Target, an ArnR1-like winged helix-turn-helix domain-containing protein from Candidatus Bathyarchaeota archaeon: MLKRYIKEIYPRAYMNKVKDNPLKIKMKLENICVAHSFFILSALKLNSNPLSIPEIAREISRLTMGKITLQDQQARGPTQTLAKRGLLREIPTYYGSRKITKYVITPLGLRYLDALERFLEALKD

Starting binder, a 116-residue nanobody: EVQLQASGGGLVQAGGSLRLSCAASRSLDDFYRLGWYRQAPGKQRELVASIWDGEDIVYPDSVKGRFAISRDNAENTVYLQMNSLKPEDTAVYYCNTMDEDGNQFWGQGTQVTVSS

Backbone model:
Amino acid sequence: MLKRYIKEIYPRAYMNKVKDNPLKIKMKLENICVAHSFFILSALKLNSNPLSIPEIAREISRLTMGKITLQDQQARGPTQTLAKRGLLREIPTYYGSRKITKYVITPLGLRYLDALERFLEALKD
Amino acid sequence: EVQLQASGGGLVQAGGSLRLSCAASRSLDDFYRLGWYRQAPGKQRELVASIWDGEDIVYPDSVKGRFAISRDNAENTVYLQMNSLKPEDTAVYYCNTMDEDGNQFWGQGTQVTVSS
Repeated sequence: MLKRYIKEIYPRAYMNKVKDNPLKIKMKLENICVAHSFFILSALKLNSNPLSIPEIAREISRLTMGKITLQDQQARGPTQTLAKRGLLREIPTYYGSRKITKYVITPLGLRYLDALERFLEALKD
Repeated sequence: EVQLQASGGGLVQAGGSLRLSCAASRSLDDFYRLGWYRQAPGKQRELVASIWDGEDIVYPDSVKGRFAISRDNAENTVYLQMNSLKPEDTAVYYCNTMDEDGNQFWGQGTQVTVSS
């Protein structure tokens, strides 16, 4: 699914933007939010490790072979929102006195990702 | 401290079946995730099957419909039933558990070789 979404679905959703149309700009922003959630959840489903926000951003780039890259700050908000909604679990990880929050997908997040994959698949037809 | 002992690998012809077992040194209910991963030479380790929070099962598309993960709580054992095996399933298979604090435990690999 992730590889097909990158090649077939995400480019079409992004290219459907129309200059100077506020409704189409809103649809582009909403598609970006869906894409960020899809990539974050997919990365955490496929990777065996709990990941920090910088690690999630790098994993998305690795899984997409560089076609989709998020800066750490672009990944932070969507990741924290997914956690607040119970789709991710926060894992506090300590390196001495330094705390780094890592994330793992939850069963609810897995079911949400499955539903999102089915929705994106339906958009092909 | 957790010990995982995987077994059941071997050589099989394409189209054949194998069942992998992973015996854990303590209750499977202690773990947030139970899973099987595989690594072929020169490739990154990849997810094959996982059970999350005891209930939710995940398969990547490459094995969905052919492989089945299951568990036996009385024996503290996780299984991977592999059917309709293909040469591209050739890899070292690893069982893995993760607790709710994110600590992971890995078994020794077991080789699965699928000949054409």

The site included the target's Ser48–Pro50 loop, a hydrophobic patch formed by strand residues Val104 and Ile105 with helical Pro107 and Leu110, and the charged Arg62, Arg89 and Arg111. All structures and binding changes came from a prediction model's assessment of each variant, not from measurement. Residues are numbered sequentially along each chain, without an antibody scheme.

## Mutant 1: Glu100→Gln/Gln104→Asn

In the binder's CDR3, Glu100 formed a salt bridge with target Arg89, and Gln104 hydrogen-bonded to target Asn49 and the Ser48 backbone. Predicted affinity rose, and this mutant replaced the starting design as the baseline. Gln100 kept a backbone hydrogen bond to Arg89 and traded the salt bridge for a hydrogen bond, while Asn104 kept both partners. The shorter amide may have fitted the loop better, but neither substitution was tested alone.

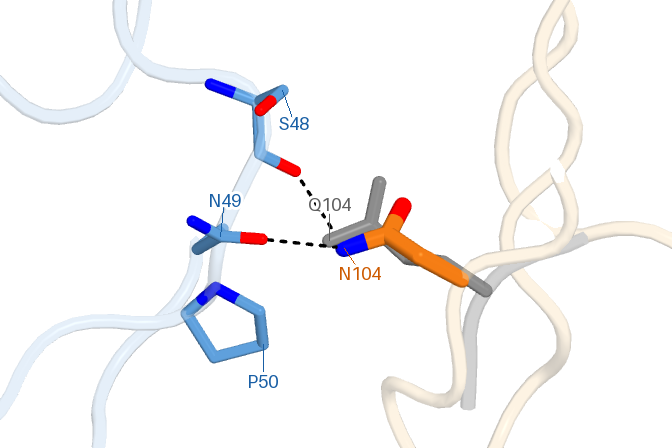
Gln104→Asn beside target Ser48, Asn49 and Pro50, with the old side chain gray, the new one orange and target residues blue. The close-ups each come from a single predicted structure, whose polar contacts are dashed; the description keeps to bonds found in a majority of the models.

## Mutant 2: Tyr32→Trp/Arg33→Asn

In CDR1, Tyr32 lay against target Val104 and Pro107 and hydrogen-bonded to the Ile105 backbone. Arg33 touched target Ser48 and bonded to its backbone. The mutant ranked far worse. It docked differently, with Trp32 on target Arg111, Tyr112 and Ala115 and Asn33 on Phe119, suggesting that the original pair helped position the binder.

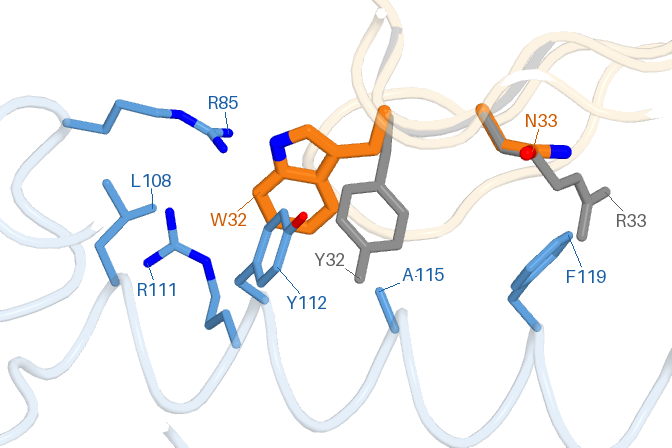
Tyr32→Trp/Arg33→Asn near target Arg111, Tyr112, Ala115 and Phe119, with the old binder overlaid on the new pose.

## Mutant 3: Tyr32→Trp/Asp53→Ser

Tyr32 and CDR2's Asp53 both rested against target Pro107. Predicted affinity fell sharply. Trp32 met target Arg89 and Val104 but lacked the Ile105 bond, Ser53 made no lasting contact, and the binder shifted, losing target Arg62. Tryptophan probably could not reproduce tyrosine's hydrogen-bond geometry, though Ser53 may also have contributed.

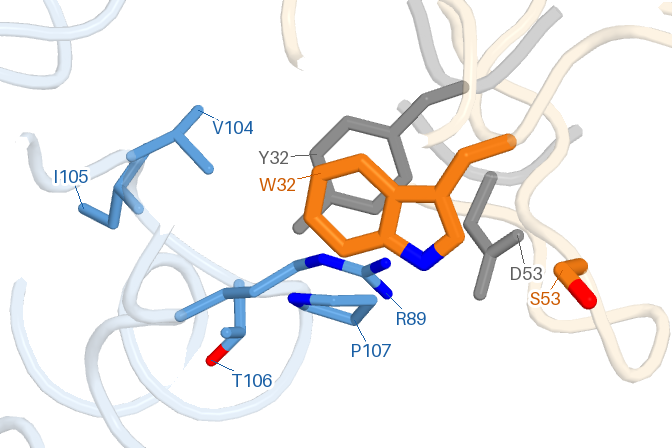
Tyr32→Trp/Asp53→Ser with target Arg89, Val104, Ile105 and Pro107.

## Mutant 4: Leu34→Val/Gly102→Met

Leu34 in CDR1 had no stable target contact, and Gly102 in CDR3 only grazed target Pro50 and Ile91. The pair was predicted to strengthen binding and was carried forward. Met102 reached across target Arg89, Ile91 and Val104, plausibly covering strand surface that glycine left exposed. Val34 stayed off the interface, and CDR2 lost some packing against target Val104 and Pro107.

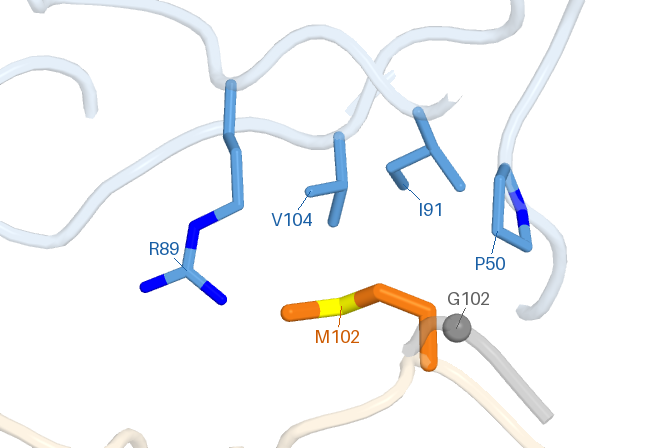
Gly102→Met with target Pro50, Arg89, Ile91 and Val104.

## Mutant 5: Trp52→Tyr/Asp53→Glu/Asp56→Val/Asp101→Glu

In CDR2, Trp52 contacted target Ile105 and Leu110, Asp53 brushed Pro107, and Asp56 formed a salt bridge with Arg111. Asp101 in CDR3 had no consistent partner. The mutant ranked better, and all four substitutions entered the baseline.

Tyr52 retained the tryptophan's contacts, Glu53 settled against target Pro107, and Val56 covered Pro107 and Leu110. The binder's unchanged Glu55 took over the salt bridge, while Glu101 remained free. A likely benefit was placing a nonpolar side chain on the hydrophobic patch without giving up the charge pair, although no substitution was isolated.

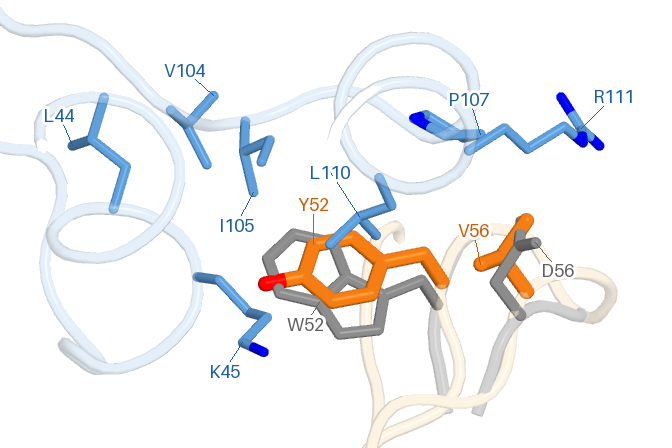
Trp52→Tyr/Asp56→Val with target Ile105, Pro107, Leu110 and Arg111.

## Mutant 6: Arg33→Val/Glu55→Ser

Arg33 held the target's Ser48 backbone, and Glu55 paired with target Arg111. This mutant was expected to be a much weaker binder. It could not be placed reliably, perhaps because valine has no side-chain hydrogen-bond donor and serine no charge.

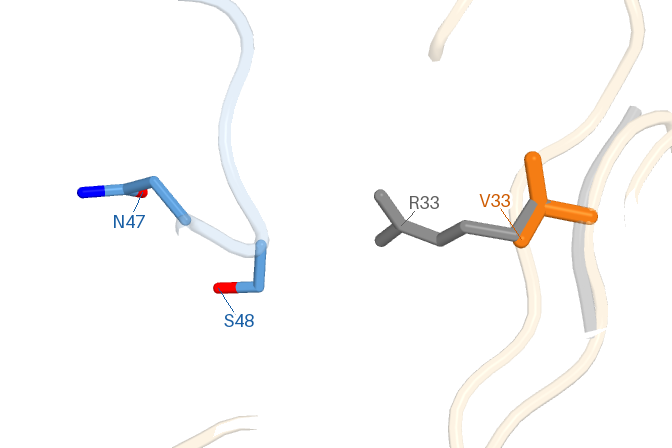
Arg33→Val near target Asn47 and Ser48, overlaid on the baseline pose.

## Mutant 7: Ile57→Lys/Met102→Gly

Ile57 in CDR2 made no regular contact, whereas Met102 lay over target Arg89, Ile91 and Val104. Predicted affinity was essentially unchanged, and the baseline was kept. Lys57 found no partner, and Gly102 merely skimmed the target. Binder Tyr32 and Gln100 gained contacts with target Arg89, and Met98 with Val104, while the Glu55 salt bridge disappeared. The new contacts may have compensated, so Met102 did not appear essential.

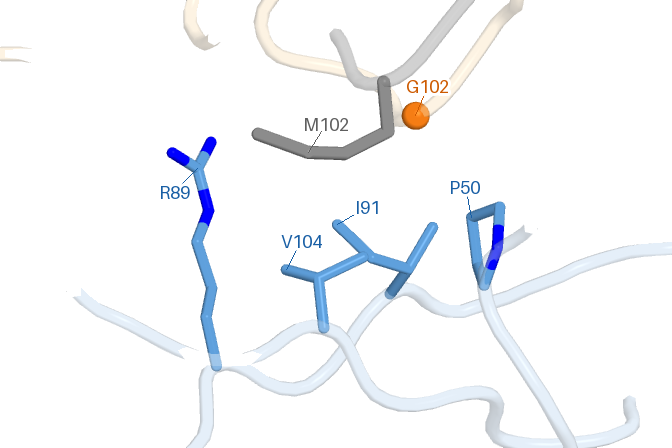
Met102→Gly with target Pro50, Arg89, Ile91 and Val104.

## Mutant 8: Tyr52→Asn/Val56→Ile

Tyr52 touched target Ile105 and Leu110, and Val56 touched Pro107 and Leu110. Predicted affinity decreased greatly. Asn52 reached only Leu110, while Ile56 added a contact with target Arg111, which lost its salt bridge to Glu55. Removing the aromatic ring was a likely cause, though the bulkier isoleucine may also have interfered.

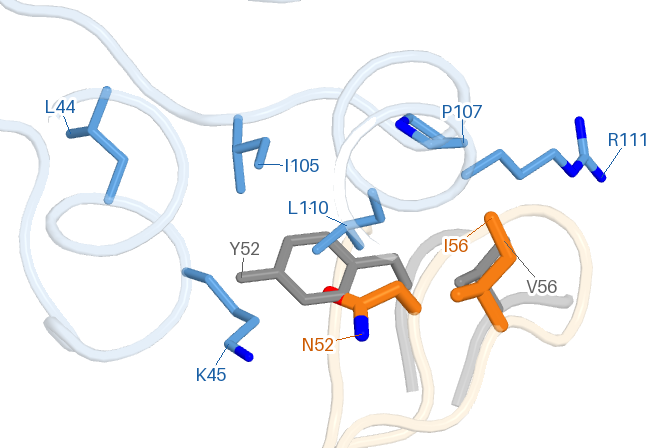
Tyr52→Asn/Val56→Ile with target Ile105, Pro107, Leu110 and Arg111.

## Mutant 9: Tyr52→Ser/Val56→Asn

Together, Tyr52 and Val56 covered target Ile105, Pro107 and Leu110. The substitutions were predicted to weaken binding severely. No dependable pose emerged, consistent with small polar side chains being a poor match for this nonpolar surface.

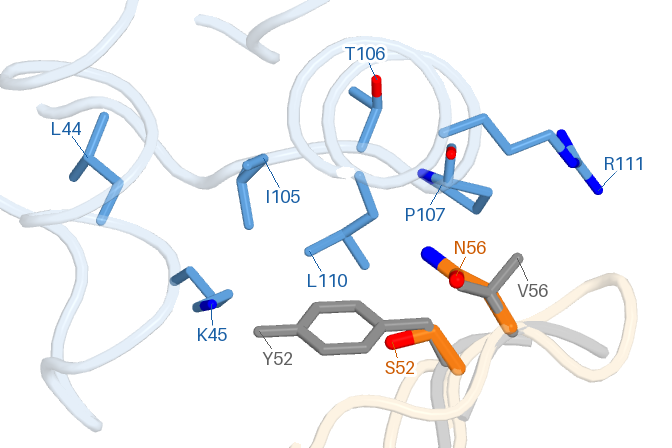
Tyr52→Ser/Val56→Asn near target Ile105, Pro107 and Leu110, overlaid on the baseline pose.

## Mutant 10: Arg33→Tyr/Tyr52→Trp

Arg33 engaged target Ser48, while Tyr52 sat against Ile105 and Leu110. The mutant ranked far worse, and its placement was uncertain. Earlier baselines had accommodated Trp52, so losing Arg33 was the likelier cause, although the neighbouring CDR2 residues had since changed.

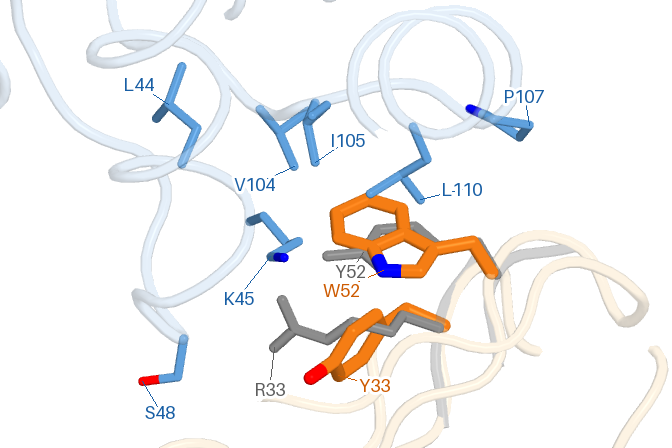
Arg33→Tyr/Tyr52→Trp near target Ser48, Ile105 and Leu110, overlaid on the baseline pose.

## Mutant 11: Tyr32→Arg/Tyr52→Ile

Both tyrosines met target Ile105, Tyr32 by a hydrogen bond to its backbone and Tyr52 by packing. Predicted affinity fell steeply, with no trustworthy pose. A flexible cation and a branched aliphatic side chain presumably could not stand in for the two flat rings.

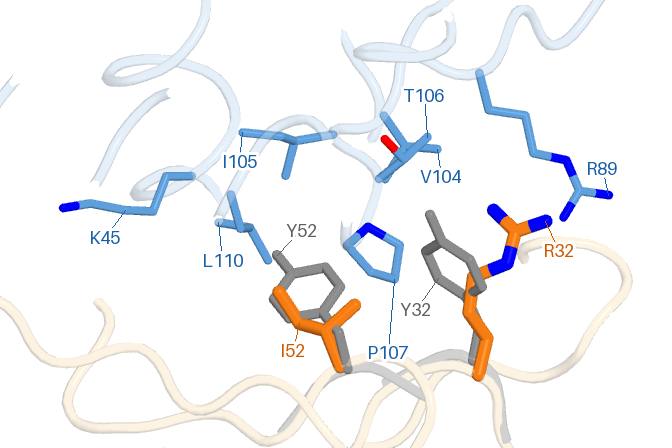
Tyr32→Arg/Tyr52→Ile near target Val104, Ile105 and Leu110, overlaid on the baseline pose.

## Mutant 12: Tyr52→Lys/Tyr59→Arg

Tyr52 leaned on target Ile105 and Leu110, while Tyr59, also in CDR2, had no persistent contact. The result was expected to bind far more weakly, and its orientation was unresolved. Lysine probably suited the hydrophobic patch poorly, and extra positive charge may have been unfavorable near target Lys45.

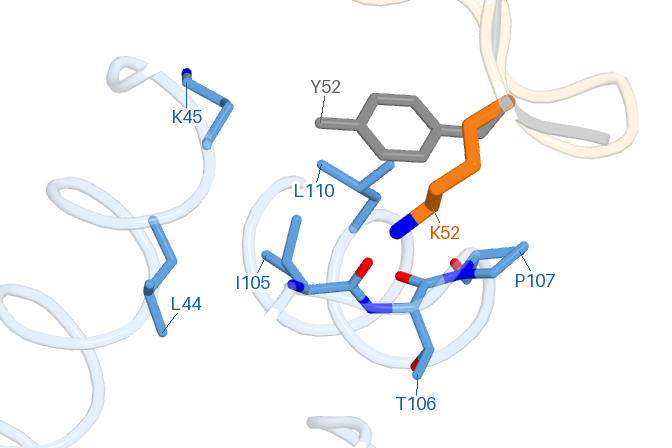
Tyr52→Lys near target Lys45, Ile105 and Leu110, overlaid on the baseline pose.

## Mutant 13: Arg33→Ser/Gln100→Arg

Arg33 bonded to the target's Ser48 backbone, and the backbone of Gln100 bonded to target Arg89. A large decrease in predicted affinity followed, leaving no reliable contacts to inspect. Serine may have been too short to reach the loop, and Arg100 may have repelled Arg89.

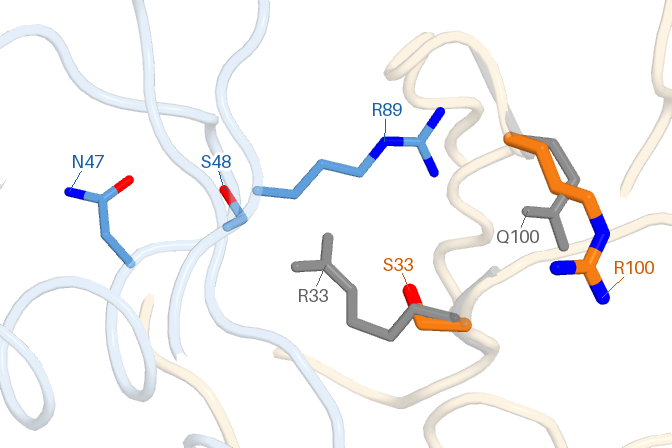
Arg33→Ser/Gln100→Arg near target Ser48 and Arg89, overlaid on the baseline pose.

## Mutant 14: Tyr32→Ser/Tyr52→His

Tyr32 contacted target Val104 and Ile105, and Tyr52 spanned Ile105 and Leu110. This pair ranked far worse than the baseline. Ser32 lost its hold on the target and His52 kept only Leu110, suggesting that the smaller side chains left the strand poorly covered.

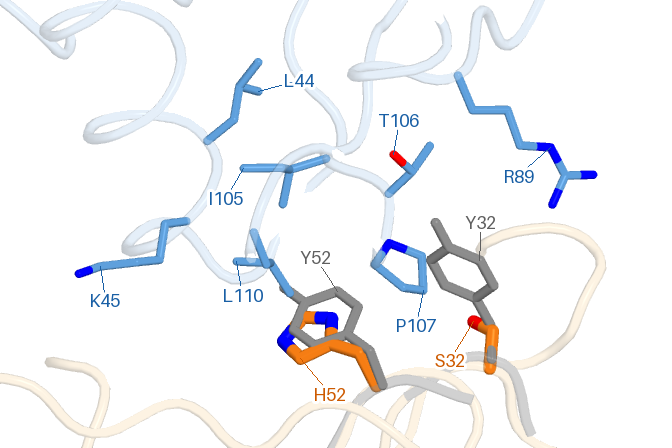
Tyr32→Ser/Tyr52→His with target Ile105, Pro107 and Leu110.

## Mutant 15: Val56→Ala/Tyr59→Trp

Val56 bridged target Pro107 and Leu110, while Tyr59 lacked a steady partner. The mutant was expected to be a weaker binder. Ala56 retained only Pro107, Trp59 scarcely reached target Lys45, and the Glu55 salt bridge was lost. Reduced coverage of the helix was a plausible reason.

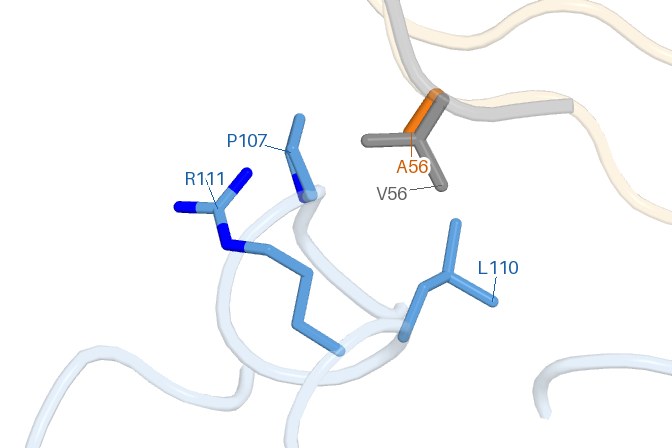
Val56→Ala with target Pro107, Leu110 and Arg111.

## Mutant 16: Tyr52→Gly/Tyr59→Phe

Of these two tyrosines, only Tyr52 consistently touched the target, at Ile105 and Leu110. Predicted affinity fell a long way, and the binder had no well-defined placement. Deleting the side chain at position 52 probably mattered more than removing a hydroxyl at 59.

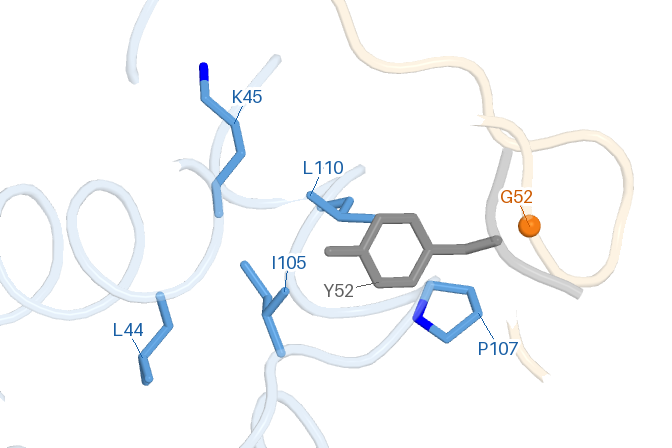
Tyr52→Gly near target Ile105, Pro107 and Leu110, overlaid on the baseline pose.

## The resulting design

Mutant 5 was the best overall: EVQLQASGGGLVQAGGSLRLSCAASRSLDDFYRVGWYRQAPGKQRELVASIYEGEVIVYPDSVKGRFAISRDNAENTVYLQMNSLKPEDTAVYYCNTMDQEMNNFWGQGTQVTVSS

It carried Leu34→Val/Trp52→Tyr/Asp53→Glu/Asp56→Val/Glu100→Gln/Asp101→Glu/Gly102→Met/Gln104→Asn, ranked far better than the start and had a confidently predicted interface.

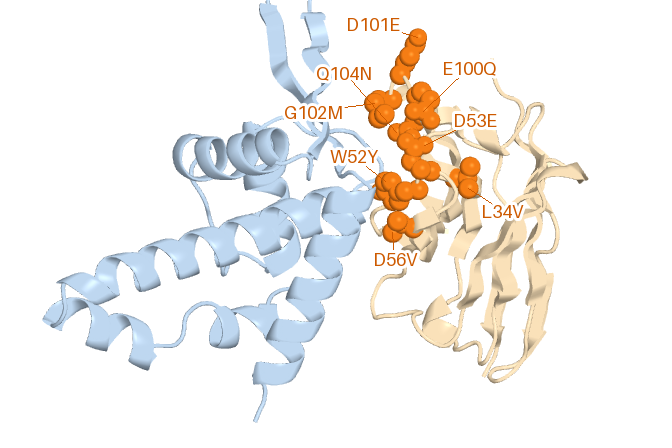
The final complex, with the target pale blue, the binder pale orange and side chains that differ from the start as orange spheres.

The predictions favored a binder that covered the target's hydrophobic patch with Tyr32, a large aromatic at 52 (tyrosine, or tryptophan in earlier baselines) and a compact nonpolar residue such as Val56. They also favored hydrogen bonds to the target's backbone, from binder Tyr32 to Ile105 and from binder Arg33 and Asn104 to Ser48. Binder Met102 on the strands and Glu55 opposite target Arg111 seemed less critical, since one mutant lost both interactions and ranked about the same.

The main things to avoid were replacing binder Tyr32 or Arg33 and putting a small, aliphatic or charged residue at 52. Every such mutant ranked far worse, although each carried two substitutions, so the role of any one position remained an inference.